User: The target is the ribonuclease P protein component.

Target sequence: MLPKANRLLKKEDFQKAWKGGGSFYTKNLGFKLRKTTNTTLKLGVVVSNKISKLATVRNKIKRQIREAVHSHIKDIAPGGYDLVIIALPNILKKPLEDIRKDVVIALNCFKILKK

Starting minibinder: SKKEELIEFLANRIGFFLVDALFEESDYDEDEVADVIVDINSIAVEALKKGKSPESIVEILSKKYGKGHSEPIKKALEEVEEELQ

Folding the sequences together gives this model.
């Protein structure tokens, strides 16, 4: 489970990552990344009610995305990052492995994985 | 199918560009941004599957989101058109 210290909690931090961050997307997920002066990655995950009106479904998707990112925390290059991930409608038909694959692709494209 | 994957990829790209344009001057929160992204993605995917022209997609999105934002929407769709070629 992703530790609370790696969770993006404040609304203004979401807005800063959203307006000023670099962007990448897959068919399942949208990604915004902002480099910060902190020393850790902070992750915010958004799953709209338009994806599913069932909170259990939305929470499962959030958990799957957080787990995919958490499995790579030690692989992330030193520095501070605010990462926001938004679920897209296609994610409803996808297994966890596709979510993990999309996360790895995005981290690599943002060039924040250790070499 | 690969055609469906390409359609979804292009629709996501349209959504990405339009969100940046729509929110550049606005004070939206993350739930509002996510709702707009999902709406744009759904509208663009449906339109692309029906073979609608880029101008038609711009018109649909401009009518829904684009009072004051039609130029950013046109620019985003022009960039997608270049990628299609």
């Amino acid at each position: 489970m992703l530790p609370k210290a790696n969770r993006l909690l404040k609304k203004e931090d979401f807005q800063k990552a959203w307006k000023g961050g670099g962007s990448f997307y897959t068919k399942n997920l949208g990604f915004k990344l902002r480099k910060t002066t902190n020393t850790t990655l902070k992750l915010g995950v958004v799953v709209s009610n338009k994806i599913s009106k069932l909170a259990t479904v939305r929470n499962k998707i959030k958990r799957q995305i957080r787990e995919a990112v958490h499995s790579h925390i030690k692989d992330i290059a030193p520095g501070g990052y605010d990462l926001v991930i938004i679920a897209l409608p296609n994610i409803l038909k996808k297994p966890l492995e596709d979510i993990r694959k999309d996360v790895v692709i995005a981290l690599n494209c943002f060039k924040i994985l250790k070499k | 199918s690969k055609k469906e994957e390409l359609i979804e990829f292009l629709a996501n790209r349209i959504g990405f560009f339009l969100v940046d344009a729509l929110f550049e001057e606005s004070d939206y929160d993350e739930d509002e941004v996510a709702d707009v992204i999902v709406d744009i993605n759904s509208i663009a995917v449906e339109a692309l599957k029906k073979g609608k022209s880029p101008e038609s997609i711009v018109e649909i999105l401009s009518k829904k989101y684009g009072k004051g934002h039609s130029e950013p929407i046109k620019k985003a769709l022009e960039e997608v058109e270049e990628e299609l070629q």

Advisor: Every structure and binding outcome discussed here is computed rather than measured.

User: Would the first trial, F9N/Y28M, hurt the binder's grip on the target?

Advisor: No, it is predicted to improve it, making this the running best. Position 9, in helix 1, grazes target Y25 either way. In the loop, M28 gives up a backbone hydrogen bond to target Q15, while binder D20 gains one to target W18 and binder F23 settles against target F14 and K19. Neither substitution can be credited alone.

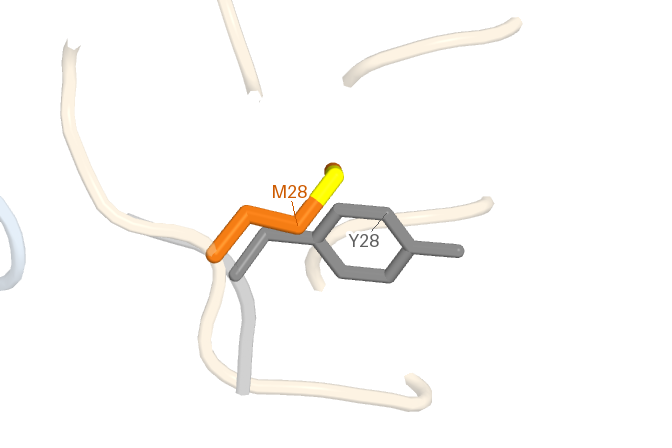
Y28M, with the old side chain gray and the new orange; target residues, blue in other close-ups, are too distant to appear. Here and below, any dashes link polar atoms that lie close in one sampled model; some don't hold up in repeat predictions, and the text doesn't count them.

User: Suppose D35L is introduced. What happens to binding?

Advisor: It is predicted to weaken, so D35 stays. On helix 2, leucine still rests against target K50 but cannot make aspartate's hydrogen bond to target S48, which probably explains the loss.

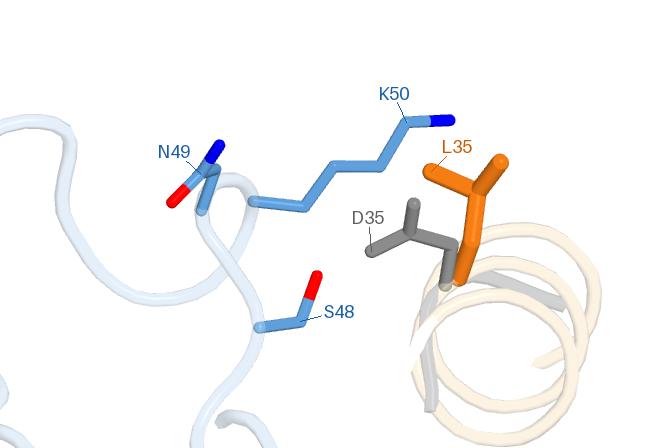
D35L beside target S48, N49 and K50.

User: True or false: E5D/D27P would outperform the running best.

Advisor: True, by prediction, and both are kept. In helix 1, D5 forms a salt bridge with target K27, where the longer E5 has no stable contact in the preceding design. Loop residue P27 gives up a salt bridge to target K19, though proline may compensate by stiffening the loop.

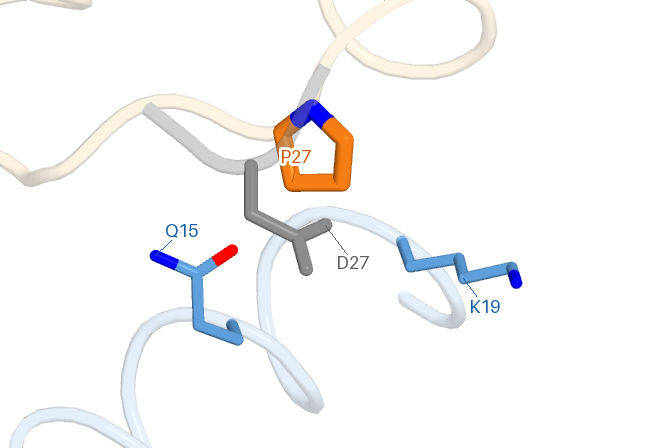
D27P near target Q15 and K19.

User: Characterise the binding outcome of N12G/F16M/S42R.

Advisor: Improved predicted binding, and all three carry forward. Unlike serine, R42 reaches from helix 2 to hydrogen-bond with the target's K50 backbone and lie against its P89. In helix 1, M16 preserves contact with target W18, Y25 and G30, while G12 loses a hydrogen bond to the target's T26 backbone. Arginine is a plausible but unproven source of the gain.

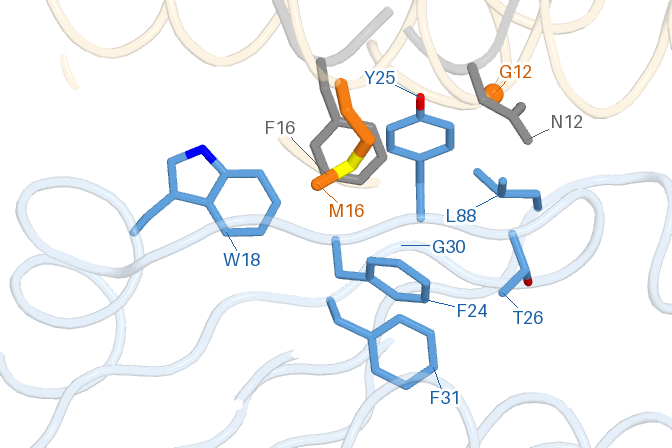
F16M and N12G among target W18, Y25, T26, G30 and L88.

User: Would N9W/D20N hurt the binder's grip?

Advisor: No, predicted binding holds about steady, and the running best stands. W9, despite its bulk, only brushes target Y25 and K27, as N9 does. In helix 1, N20 keeps the hydrogen bond to target W18 and replaces the salt bridge to target K32 with a hydrogen bond, suggesting that a neutral polar group can serve here.

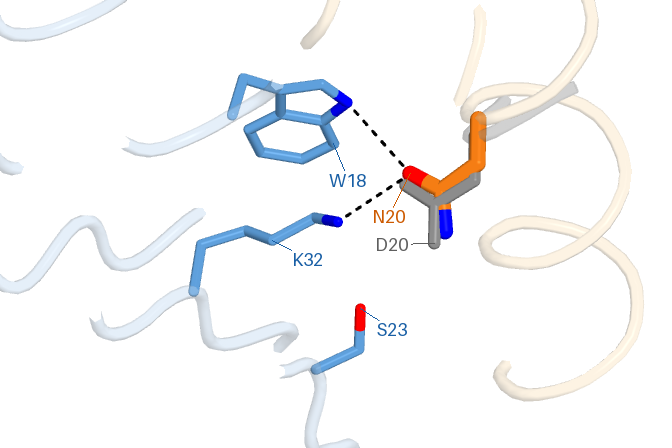
D20N with target W18, S23 and K32.

User: Suppose D5I is introduced. What happens?

Advisor: Binding is expected to weaken, so D5 stays. Isoleucine cannot pair with the positive charge of target K27, and binder E8 also loses contact with that lysine. The salt bridge appears to anchor this end of helix 1.

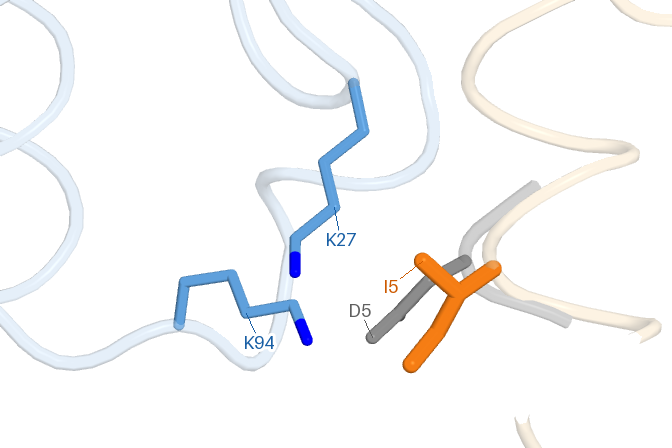
D5I near target K27 and K94.

User: True or false: E8I/F23Q/R42L would beat the running best.

Advisor: False, it is predicted to underperform and is dropped. In helix 1, position 8 shifts from target K27 and N90 to Y25 and T26, while Q23 only skims target Q15, W18 and K19, which phenylalanine lies against. L42 keeps contact with target P89 but loses the backbone hydrogen bond. Any of these could contribute.

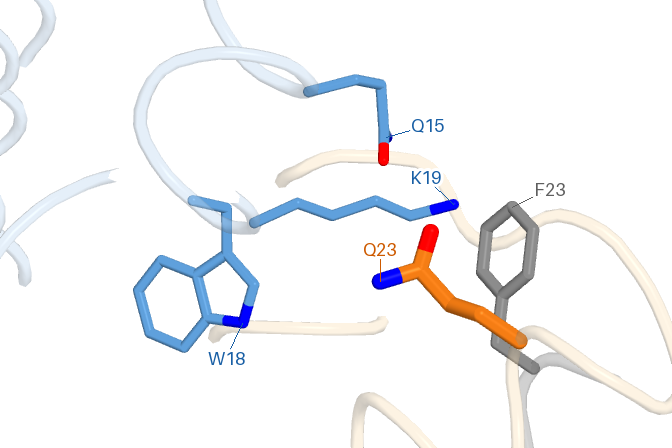
F23Q near target Q15, W18 and K19, with the old binder overlaid on the new pose.

User: Characterise the outcome of E30D/R42I.

Advisor: Impaired binding in the prediction, so neither is kept. D30, on helix 2, meets target F14 and V46 just as glutamate does. I42, like leucine, cannot hydrogen-bond to the target's K50 backbone, a possible cause, although binder D20 also loses its bond to target W18.

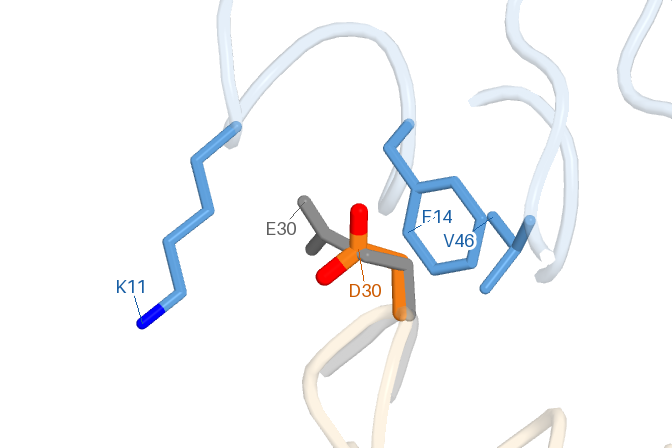
E30D beside target K11, F14 and V46.

User: Would P27L/D39P hurt the binder's grip?

Advisor: Yes, modelled binding weakens greatly, and the pair is discarded. P39 removes a salt bridge to target K50 and, lacking a backbone NH, may distort helix 2. L27 makes only glancing contact from the loop, and binder F23 loses touch with target Q15 and K19.

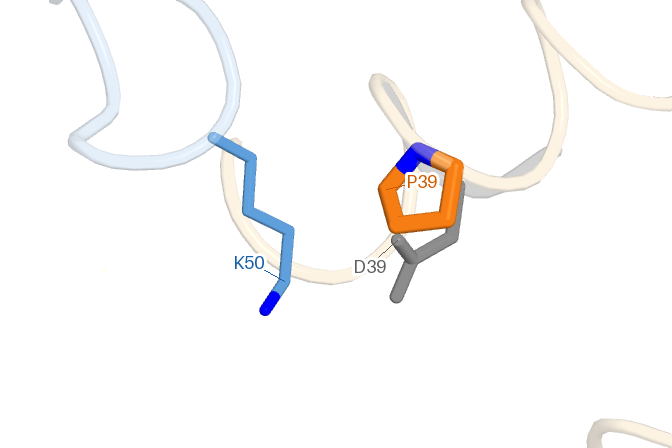
D39P next to target K50.

User: Suppose M28S is introduced. What happens?

Advisor: Predicted binding falls sharply, so M28 stays. In the running best, the M28 backbone now hydrogen-bonds to target Q15. With serine that bond disappears, as does binder F23's packing against target Q15, W18 and K19. A larger, more hydrophobic side chain may help hold the loop and F23 in place.

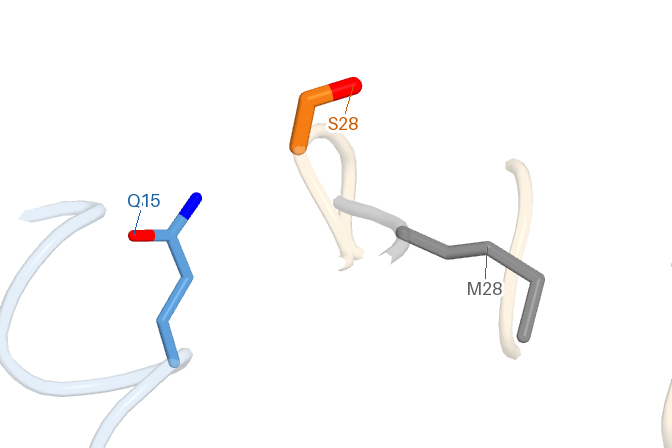
M28S near target Q15.

User: True or false: D29F/V38N would outperform the running best.

Advisor: False, it is predicted to do far worse and is set aside. V38, on helix 2, nestles among target K50, I51 and P89. Asparagine gains a hydrogen bond to the target's A87 backbone but loses the lysine contact, and its polar amide probably suits this largely nonpolar patch poorly. Loop residue F29 gains contact with target K11, though its own effect is unclear.

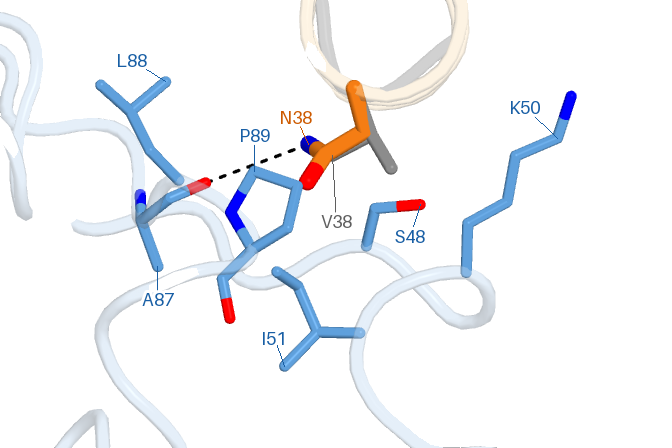
V38N among target K50, I51, A87 and P89.

User: Characterise the outcome of R13D/D39E.

Advisor: Impaired predicted binding, leaving the running best unchanged. R13, in helix 1, lies against target Y25 and hydrogen-bonds to it, whereas the short aspartate does neither. E39 loses the salt bridge to target K50 despite keeping its charge, so geometry may matter too.

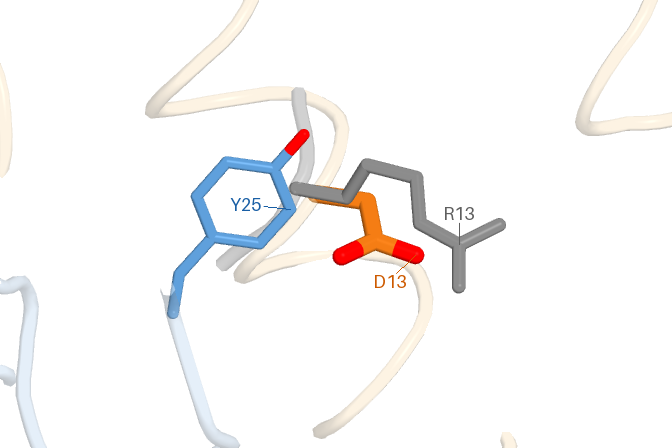
R13D beside target Y25.

User: Would M28V/R42A hurt the binder's grip?

Advisor: Yes, it is expected to weaken binding, and neither is adopted. A42 loses arginine's contacts with target K50 and P89. V28 keeps the backbone bond to target Q15 and meets target W18 and K19, but binder F23 loses its packing there, so valine may be displacing it.

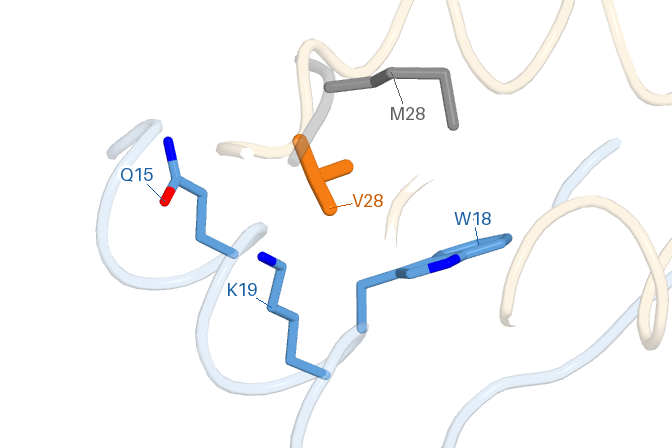
M28V with target Q15, W18 and K19.

User: Suppose D5V/F23L is introduced. What happens?

Advisor: Computed binding becomes much weaker, so both are rejected. V5 forfeits the salt bridge to target K27, as isoleucine does. L23 still meets target W18 and K19 but no longer reaches Q15. The two losses may add up.

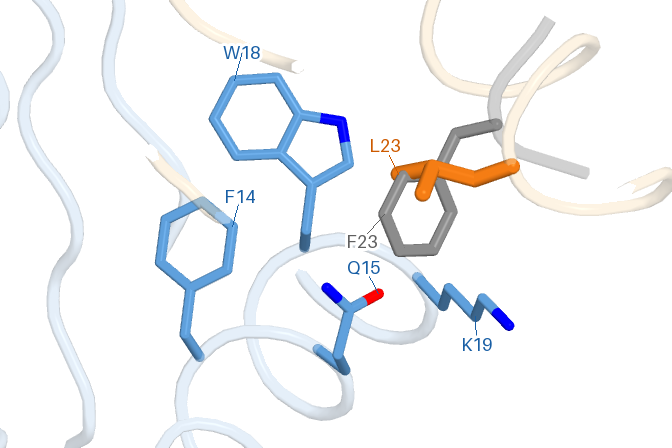
F23L among target F14, Q15, W18 and K19.

User: True or false: E8Q would outperform the running best.

Advisor: True, it is predicted to bind better and becomes the running best. Glutamine sits against target K27 and N90 just as glutamate does, so the contacts do not explain why removing the charge helps.

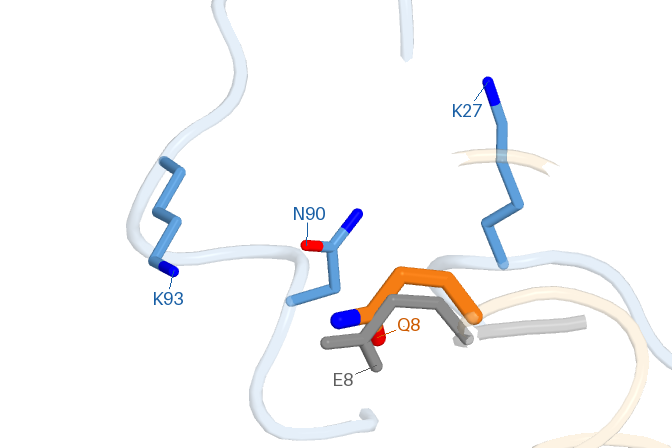
E8Q near target K27, N90 and K93.

User: Characterise the outcome of R13I/F23Y/E79I.

Advisor: Impaired binding by prediction, so none is kept. I13 still touches target Y25 but cannot hydrogen-bond to it. Y23 holds on to target W18 while losing Q15 and K19, and binder M28's backbone bond also disappears. Position 79, in helix 4, makes no lasting target contact either way.

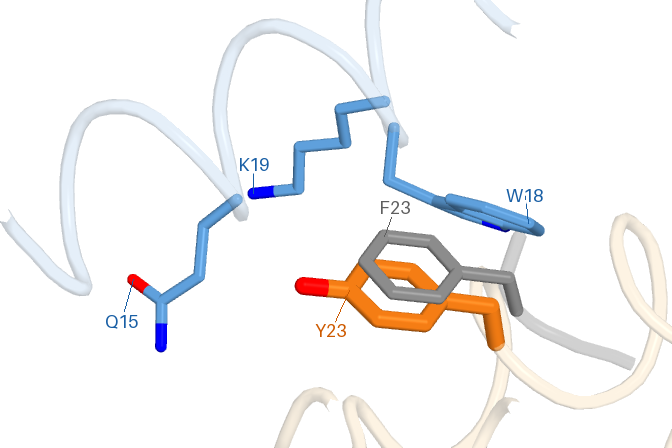
F23Y beside target Q15, W18 and K19.

User: Which design is best overall?

Advisor: The one carrying E5D/E8Q/F9N/N12G/F16M/D27P/Y28M/S42R. It is predicted to bind far better than the start, with a confidently modelled interface.

Final sequence: SKKEDLIQNLAGRIGMFLVDALFEESPMDEDEVADVIVDINRIAVEALKKGKSPESIVEILSKKYGKGHSEPIKKALEEVEEELQ

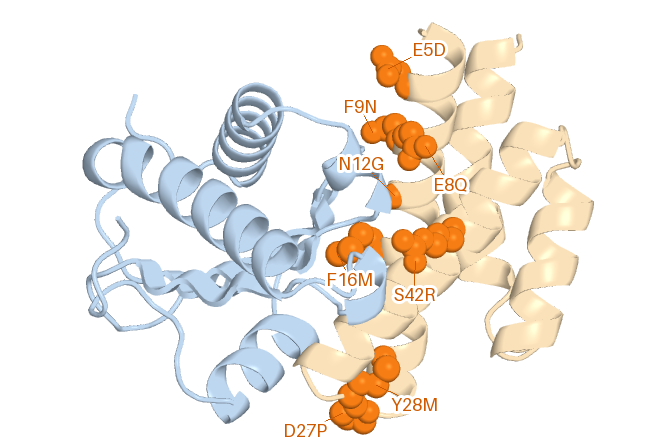
The final complex, with the target pale blue, the binder pale orange and side chains that differ from the start as orange spheres.

User: What does this target want from a binder?

Advisor: The predictions favor hydrophobic packing bordered by well-placed polar groups. Binder M16, V19, F23, V33 and I37 surround target W18, with binder M28 apparently supporting F23, while binder V38 covers target I51 and P89.

Single substitutions support aspartate at binder position 5 for target K27, aspartate at 35 for target S48, methionine over serine at 28 and glutamine over glutamate at 8. Combined trials suggest, less firmly, keeping binder F23 and V38, along with R13 for target Y25 and both D39 and R42 for target K50. Binder position 20 seems to accept aspartate or asparagine.

The predictions disfavor replacing the polar anchors with hydrophobic side chains or shrinking M28 to serine. Proline within helix 2 and a polar side chain at binder position 38 are probably best avoided too.